# Mutational analysis of a nanobody designed against a YlxR domain-containing protein

The target was a YlxR domain-containing protein from Bacillota, or possibly one domain of it: MKKKTPPMRICVGCGELCNKKEMLRIVASPEGTIAIDRTGKAAGRGAYIEPKAECFETAYKAKRLERSLKRAVSADIYENLKAELGLNEAE

The starting binder was a 121-residue nanobody (VHH): QVQLQESGGGLVQPGGSLRLSCAASGRSLSNYDMSWFRQAPGKEREFVAVAEGGGGRPFYADSVQGRFTVSRDDAKNTVYLQMNSLKPEDTAVYYCAIDIIEGGRRVDDYWGQGTQVTVSS

Computed backbone of the complex, before any changes:
Amino acid sequence: MKKKTPPMRICVGCGELCNKKEMLRIVASPEGTIAIDRTGKAAGRGAYIEPKAECFETAYKAKRLERSLKRAVSADIYENLKAELGLNEAE
Amino acid sequence: QVQLQESGGGLVQPGGSLRLSCAASGRSLSNYDMSWFRQAPGKEREFVAVAEGGGGRPFYADSVQGRFTVSRDDAKNTVYLQMNSLKPEDTAVYYCAIDIIEGGRRVDDYWGQGTQVTVSS
């Protein structure tokens, strides 16, 4: 039997490997639709991000979702992600 | 240190074509994805296309699918964006970008300085 390793993915914000269960998944479906995937089961290319303000800011400024998903990502998707991560507070 | 230099921009009429180049120096980029983005005045930078490293396939934004073709020449350490059937809404500064991923983590990323494309009738 293979050694059990936690499922790890790159956080698109900080670029480090993190446990994917501790991150929010954004998926590009085979049809090209981009959505936040709360189930972890949606088909398509996934990108993962830790629920931290610095990770969101880095991902937004460097367009890390687009680079990871290889798709255009609308401002609406970034706004929804920010809200989902609880980051709508003013400075 | 990686430096990216875009070239090939200019003024073109609607329906015309341009070929952009992004030449890299500092290291071989054959194993890394090379992306094109663009930024129109007053707008956010947006994804245009990516040429996957390692002989992978290209991906395109819906707005350019069928009109733009990305390619790479790894011997010249250069990626290209062939833009056909240009429209005024393609007017933007075009940037190339690279992600350096080693050991399962992103160790660096780089952007070029951009090249202006203007499509006007």
């Amino acid at each position: 039997m293979k050694k059990k390793t936690p499922p790890m993915r790159i956080c698109v914000g900080c670029g480090e490997l993190c446990n994917k269960k501790e991150m929010l998944r954004i998926v590009a479906s085979p049809e090209g639709t981009i959505a936040i995937d709360r189930t972890g089961k949606a088909a398509g290319r996934g990108a993962y991000i830790e629920p931290k303000a610095e990770c969101f800011e880095t991902a937004y400024k460097a367009k890390r979702l687009e680079r990871s998903l290889k798709r255009a990502v609308s401002a609406d998707i970034y706004e929804n992600l920010k809200a989902e991560l609880g980051l709508n507070e003013a400075e | 240190q990686v430096q990216l230099q875009e070239s090939g921009g200019g003024l073109v009429q609607p329906g015309g074509s341009l070929r952009l180049s992004c030449a890299a120096s500092g290291r071989s980029l054959s194993n890394y994805d090379m992306s094109w983005f663009r930024q129109a005045p007053g707008k956010e930078r947006e994804f245009v296309a990516v040429a996957e490293g390692g002989g992978g396939r290209p991906f395109y934004a819906d707005s350019v699918q069928g009109r733009f073709t990305v390619s790479r020449d790894d011997a010249k350490n250069t990626v290209y964006l062939q833009m056909n059937s240009l429209k005024p809404e393609d007017t933007a500064v075009y940037y190339c970008a690279i992600d350096i991923i080693e050991g399962g983590r992103r160790v660096d990323d780089y952007w070029g300085q951009g090249t202006q494309v203007t499509v006007s009738s």

The site included a largely helical, basic stretch of the target, from Tyr60 to Ala72, and a strand region around Gly15 and Glu16. The binder's framework lay against the helical stretch, its CDR1 and CDR2 loops met target Lys70, and CDR3 reached target Arg64, Arg67 and the strand region. Residues are numbered sequentially along each chain, without an antibody numbering scheme.

All structures and outcomes were computed rather than measured, and real binding may differ. Each step was made on, and compared with, the baseline, meaning the best design up to that point.

## CDR3 and the target's charged residues

Step 1 introduced D109E at a CDR3 aspartate that formed salt bridges with target Arg64 and Arg67. With this mutation, the target was predicted to find the binder a looser partner, so the baseline stood. Glu109 kept the bridges and also lay against Arg67. Since the charge was conserved, the longer side chain may have fitted less comfortably.

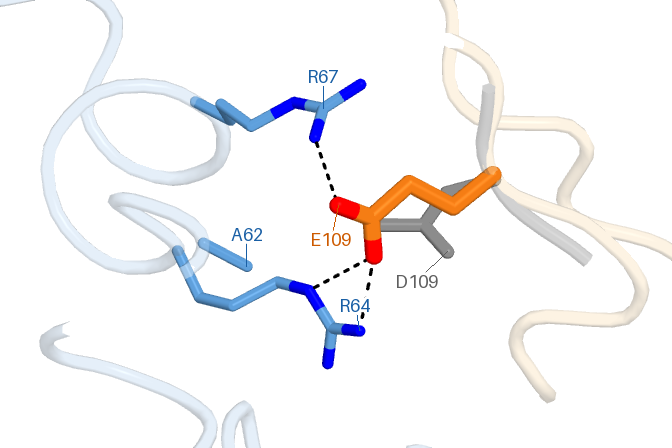
D109E beside target Ala62, Arg64 and Arg67, with the old side chain in gray, the new one in orange and target residues in blue. Here and below, any dashes link polar atoms that lie close in one sampled model; the discussion ignores those that don't recur across predictions.

In step 2, R106E replaced an arginine that hydrogen-bonded to the backbone of target Val12, Gly13 and Gly15 and rested against Gly15 and the like-charged Arg64. On this prediction, the mutation made binding far weaker, and it was discarded. The variant could not be placed reliably on the target. Any attraction to Arg64 apparently failed to compensate for the arginine, which can donate side-chain hydrogen bonds as glutamate cannot.

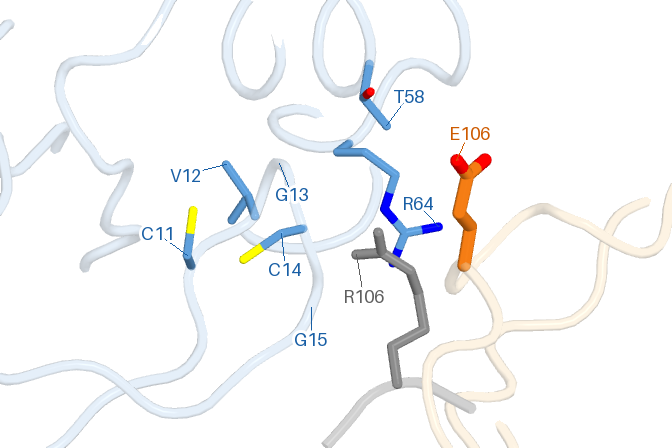
R106E laid onto the earlier pose, near target Val12, Gly13, Gly15 and Arg64.

Step 3 combined I98M, R105T and D109S. The backbone of binder Ile98 had hydrogen-bonded to target Arg67, while Arg105 paired with target Glu16, and Asp109 with target Arg64 and Arg67. The computed effect on binding was strongly negative, and the set was dropped. No dependable binding geometry emerged. Removing salt bridges was a plausible cause, although no mutation could be blamed individually.

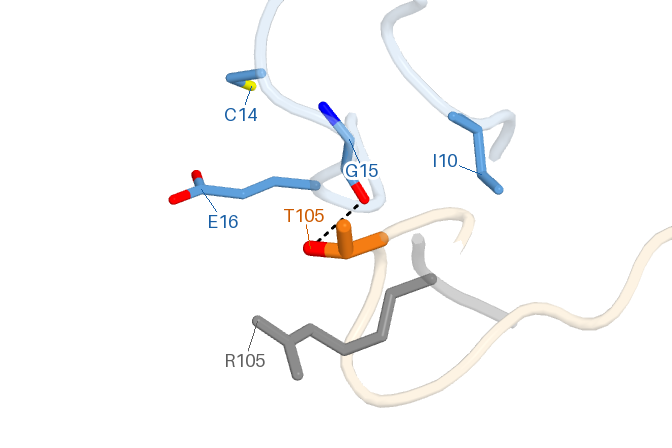
R105T near target Ile10, Cys14, Gly15 and Glu16.

## CDR2 at target Lys70

Step 4 made E52Y, where the glutamate had lain against target Lys70 in a salt bridge. What this did to predicted binding was weaken it greatly, so Glu52 stayed. The binder's position became uncertain, perhaps because a bulky, neutral ring could not replace the carboxylate as a partner for lysine.

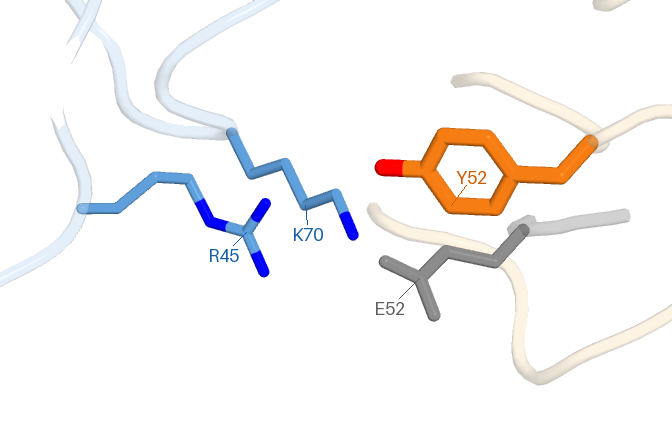
E52Y beside target Arg45 and Lys70.

## CDR3 and CDR1 along the strand and helix

Step 5, V107L, changed a CDR3 valine with no persistent target contact. In the model, the mutation appeared to leave the binder better at binding, and it entered the baseline. Leu107 also lacked a lasting contact, but binder Ile101 now met target Ile10, and binder Arg105 settled against target Glu16. The benefit may therefore have come indirectly, through the shape of the loop.

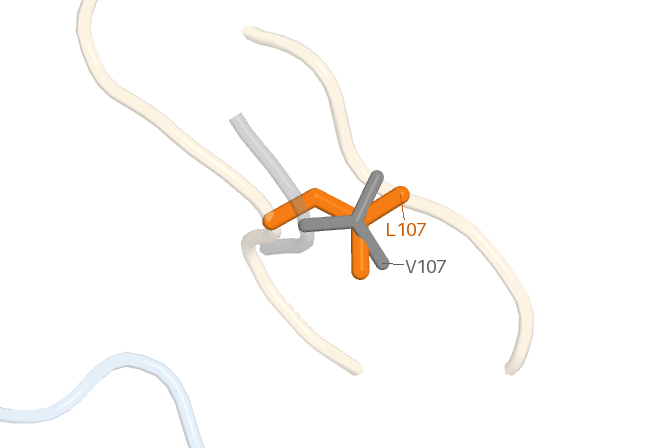
V107L, with no target residue near enough to be drawn.

Step 6 applied D99E, R105K and D109E. Binder Asp99 had formed a salt bridge with target Arg67, as had Arg105 with target Glu16 and Asp109 with target Arg64 and Arg67. The target was expected to find this variant a far looser partner, and it was set aside. Those pairings survived, and Glu99 also reached Arg64, but the backbone hydrogen bond from binder Ile98 to Arg67 disappeared. Conserving charge apparently did not conserve fit, though the individual effects were not separated.

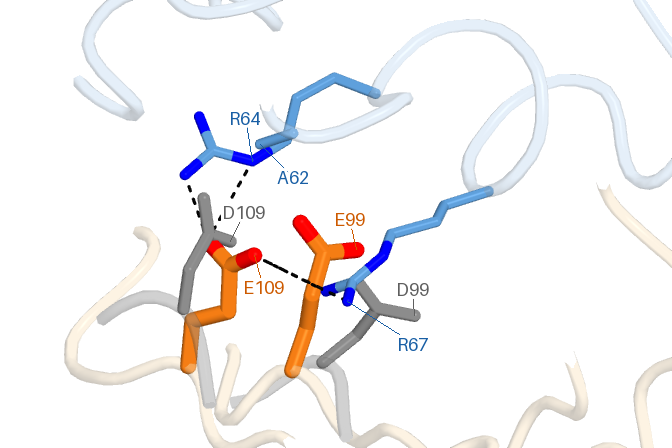
D109E and D99E beside target Ala62, Arg64 and Arg67.

Step 7 brought together S35A, D108E and D109T. Binder Ser35, in CDR1, and Asp108 had no consistent target contacts, whereas Asp109 bridged target Arg64 and Arg67. On this prediction, the combination made binding stronger, and all three were carried forward. Thr109 hydrogen-bonded to those arginines and touched target Ala62, binder Ala35 and Ala97 lay against Arg67, and Glu108 only grazed Arg64. Binder Phe59 reached target Arg45, while binder Arg105 exchanged its salt bridge to target Glu16 for a backbone hydrogen bond with target Leu17. Smaller side chains may have allowed a closer fit, but the gain could be assigned only to the set.

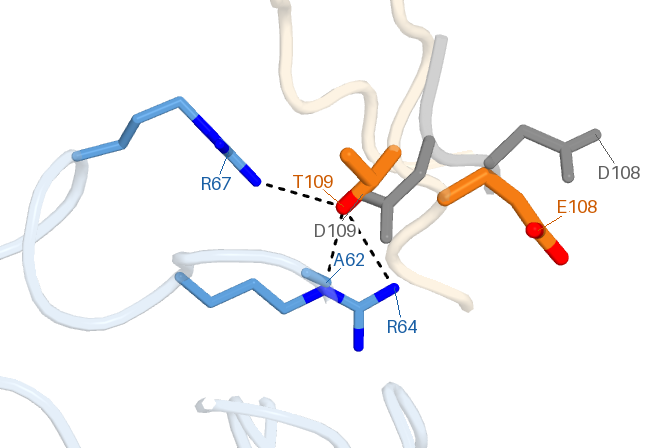
D109T and D108E beside target Ala62, Arg64 and Arg67.

Step 8 tested L107I. In the updated baseline, Leu107 nestled against target Ile10, Gly15 and Arg64 and shared a backbone hydrogen bond with Gly15. The modelled effect on binding was strongly negative, so leucine remained. Ile107 kept these contacts, but binder Ala97 lost its packing with target Arg67, as did Thr109 with target Ala62. Branching nearer the backbone may have shifted the loop.

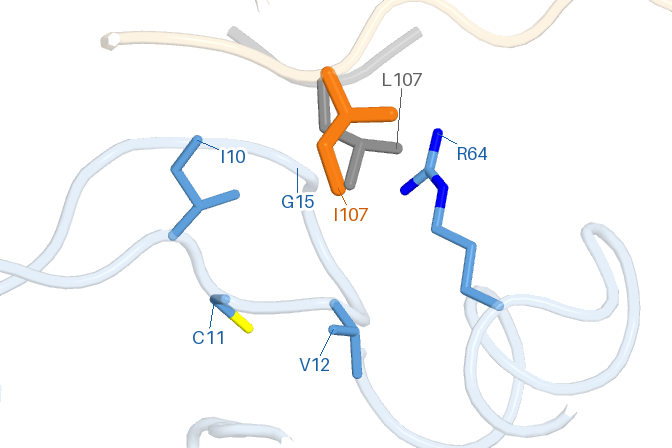
L107I among target Ile10, Val12, Gly15 and Arg64.

## CDR2 beside target Arg45, Arg67 and Lys70

Step 9 paired V50Q with G103N. Binder Val50 had rested on target Lys70, while Gly103 in CDR3 had no regular target contact. What the pair did to computed binding was weaken it sharply, and it was not retained. Gln50 only brushed target Glu66, Arg67 and Lys70, and Asn103 found no steady partner. Binder Ile101 left target Ile10, although binder Trp111 gained target Ala62. Either mutation could have contributed.

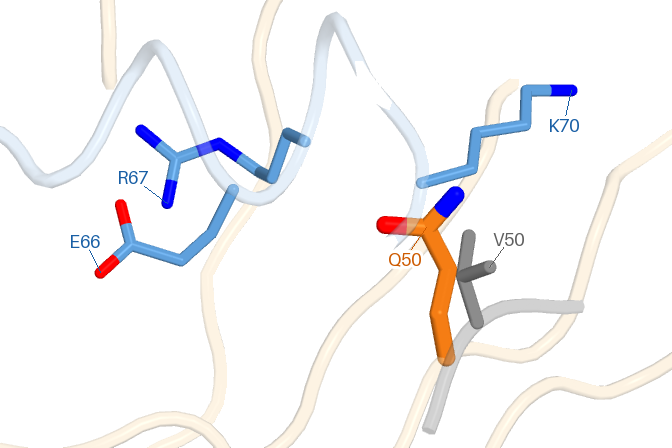
V50Q near target Glu66, Arg67 and Lys70.

Step 10 made V50Q alone, again replacing the valine against target Lys70. In the model, this left the binder far worse at binding, and the baseline was unchanged. Gln50 made only glancing contact with target Arg67 and Lys70, and binder Phe47 came away from Lys70. In these surroundings, glutamine seemed to sacrifice packing without gaining a hydrogen bond.

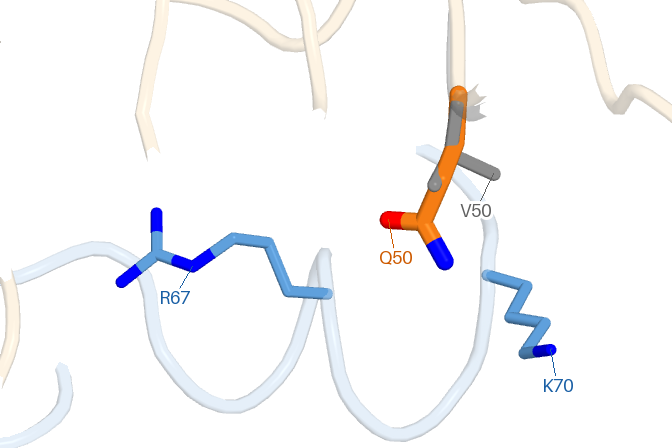
V50Q near target Arg67 and Lys70.

In step 11, F59Y added a hydroxyl to a ring lying against target Arg45 and Lys70. The target was predicted to find the binder an essentially unchanged partner, and Phe59 was kept. Tyr59 stayed on Lys70 and traded packing with Arg45 for a hydrogen bond, apparently an even exchange.

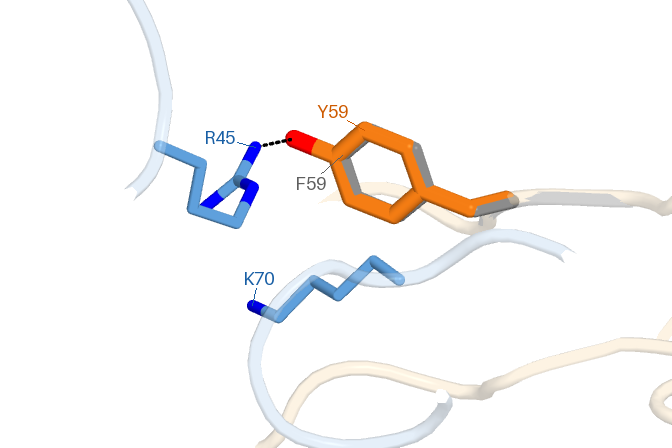
F59Y beside target Arg45 and Lys70.

## CDR2 and CDR3 across the site

Step 12 applied D99E alone to the aspartate that lay against target Arg67 and paired with its charge. On this prediction, binding became far weaker, so Asp99 stayed. No reliable arrangement of the complex was obtained, leaving no contacts to interpret. Together with step 6, this suggested that the position needed the shorter acid.

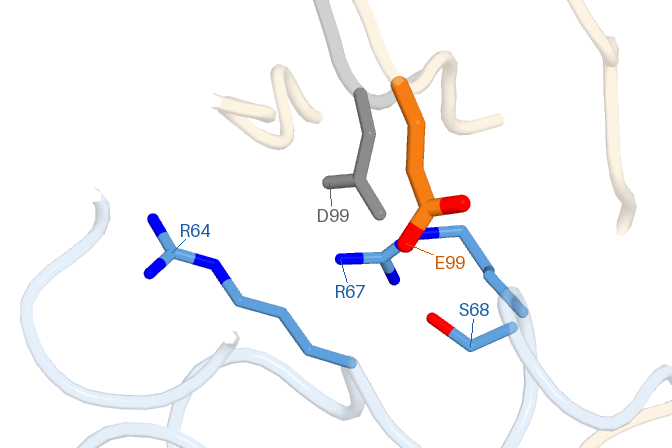
D99E laid onto the earlier pose, near target Arg64, Arg67 and Ser68.

Step 13 combined E52Y, G104Y and L107K. Binder Glu52 had paired with target Lys70, Gly104 had skimmed target Leu17, and Leu107 had sat against target Ile10, Gly15 and Arg64. The expected effect on binding was strongly negative, and the set was rejected. The binder's placement was again unresolved. E52Y, damaging alone in step 4, may have been sufficient, so the other mutations could not be judged.

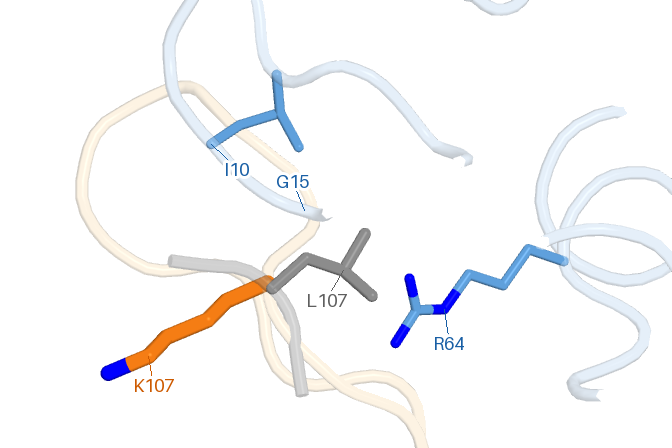
L107K near target Ile10, Gly15 and Arg64.

Step 14, L107Q, put a polar side chain where leucine had contacted target Ile10, Gly15 and Arg64. What this did to modelled binding was weaken it, and Leu107 was retained. Gln107 kept the Ile10 and Gly15 contacts but replaced packing against Arg64 with a backbone hydrogen bond. Binder Ala97 and Thr109 lost the same packing as in step 8, suggesting that leucine helped seat the wider loop.

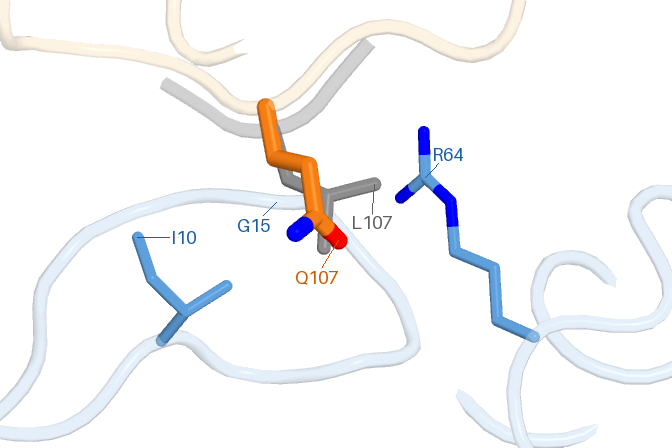
L107Q near target Ile10, Gly15 and Arg64.

Step 15 joined V50Q to P58T in CDR2. Val50 had lain against target Lys70, and Pro58 had no sustained target contact. In the model, the pair appeared to leave the binder better at binding, and both entered the baseline. Gln50 now rested on target Arg67 and hydrogen-bonded to its backbone. Thr58 made no lasting contact, and binder Arg57 approached the like-charged target Arg45. Because V50Q alone had been harmful on the same baseline, replacing the rigid proline may have let glutamine reach a useful position. P58T was not tested alone.

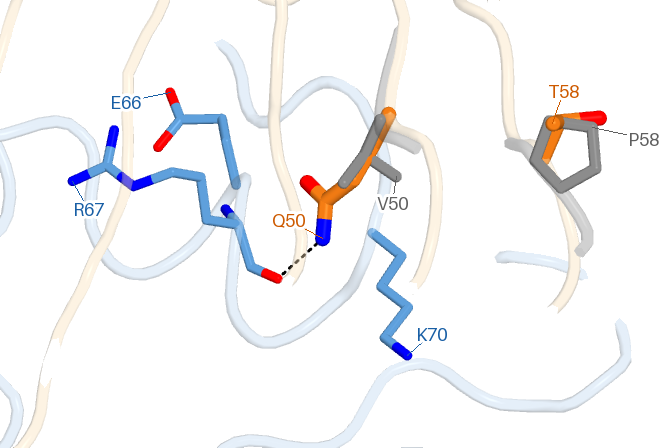
V50Q and P58T with target Glu66, Arg67 and Lys70.

Step 16 introduced L107Y at the leucine lying against target Ile10, Gly15 and Arg64. With tyrosine there, the target was predicted to find the binder a much looser partner, and the mutation was dropped. Tyr107 touched the same residues but lost the backbone hydrogen bond with Gly15. Binder Ile101 left target Ile10, and target Arg67 lost its packing with binder Ala97 and its hydrogen bond with Thr109. The larger ring probably displaced CDR3.

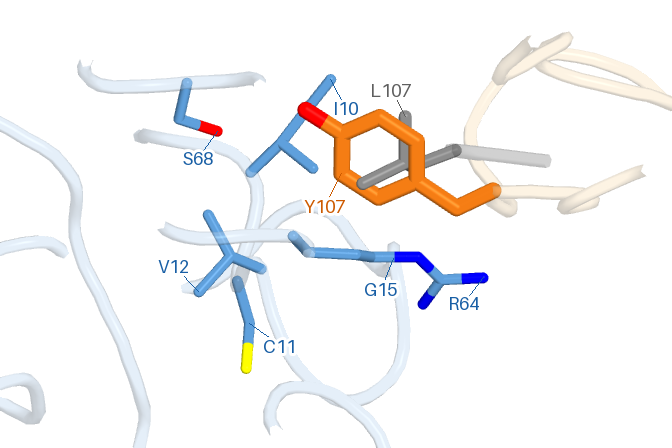
L107Y among target Ile10, Val12, Gly15, Arg64 and Ser68.

Step 17 comprised Q50V, L107V and T109D. Binder Gln50 had engaged target Arg67, Leu107 had met target Ile10, Gly15 and Arg64, and Thr109 had contacted target Ala62, Arg64 and Arg67. On this prediction, these reversions made binding far weaker, and the baseline held. Val50 returned to target Lys70 and the original salt bridges of binder Arg105 and Asp109 re-formed, but Val107 disengaged, and binder Ala35 and Ala97 left Arg67. The restored charge pairs apparently did not offset the lost fit.

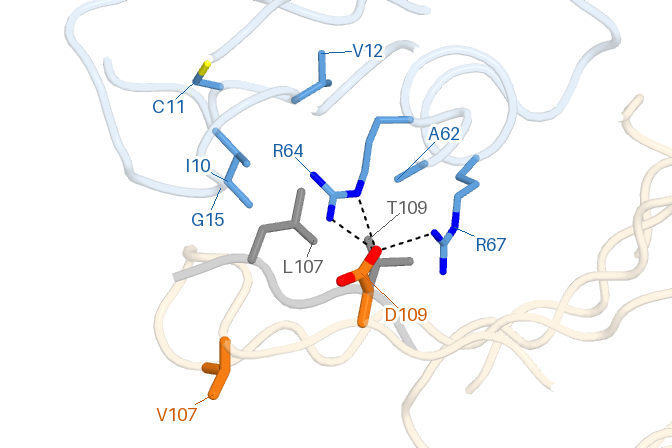
T109D and L107V with target Ile10, Gly15, Ala62, Arg64 and Arg67.

Step 18 combined R106K, L107F and T109D. Binder Arg106 by then formed a salt bridge with target Glu16, Leu107 lay against target Ile10, Gly15 and Arg64, and Thr109 met target Ala62, Arg64 and Arg67. The computed effect on binding was strongly negative, and none was kept. The variant had no well-defined position on the target. An aromatic ring at binder position 107 may again have been too bulky, but its role was not isolated.

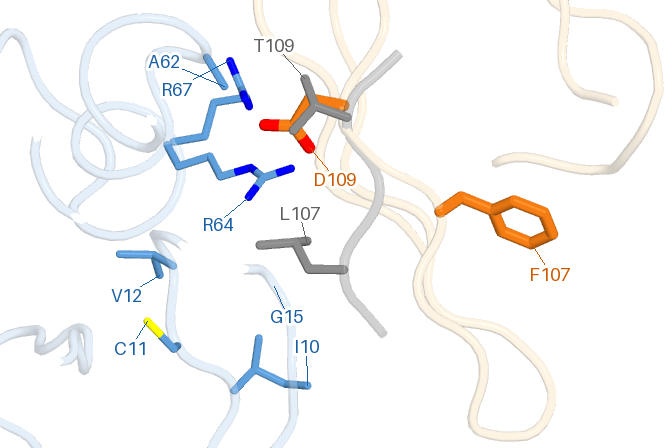
L107F and T109D laid onto the earlier pose, near target Ile10, Gly15, Ala62, Arg64 and Arg67.

## The interface as a whole

The best design came from step 15, carried S35A, V50Q, P58T, V107L, D108E and D109T, and was predicted to bind far better than the start, with a confidently modelled interface.

Its sequence was: QVQLQESGGGLVQPGGSLRLSCAASGRSLSNYDMAWFRQAPGKEREFVAQAEGGGGRTFYADSVQGRFTVSRDDAKNTVYLQMNSLKPEDTAVYYCAIDIIEGGRRLETYWGQGTQVTVSS

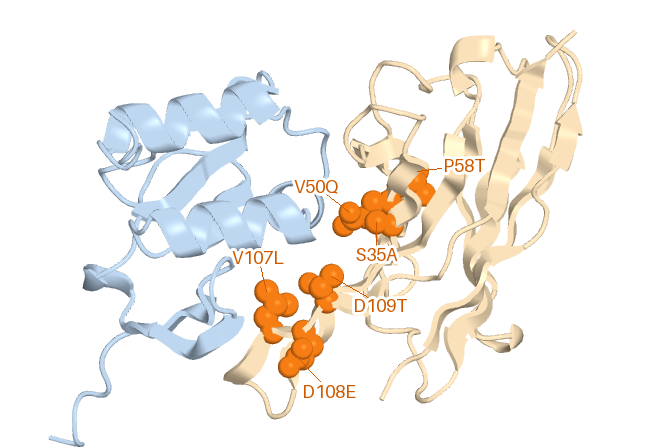
The final complex, with the target in pale blue, the binder in pale orange and side chains that differ from the start as orange spheres.

On the target's basic helical stretch, the predictions favored a mixture of acids and close packing. Binder Asp33 and Glu52 paired with target Lys70, and binder Asp99 with target Arg67. Small, neutral Ala35 and Thr109, favored as a set with Glu108, joined binder Ala97 around Arg67. Binder Gln50 bonded to that arginine's backbone but helped only alongside Thr58. The framework aromatics Phe37, Phe47 and Trp111 covered this stretch and were never varied, while binder position 59 accepted phenylalanine or tyrosine.

At the target's strand region, the predictions favored leucine at binder position 107, accompanied by Ile101 against target Ile10, the Arg105 backbone against target Leu17, and Arg106 paired with target Glu16. In the binder, they disfavored β-branched, polar or aromatic residues at 107, glutamate at 99 or 109, charge reversal at 106 and tyrosine at 52. Overall, predicted binding depended on side-chain length and shape as well as on complementary charge.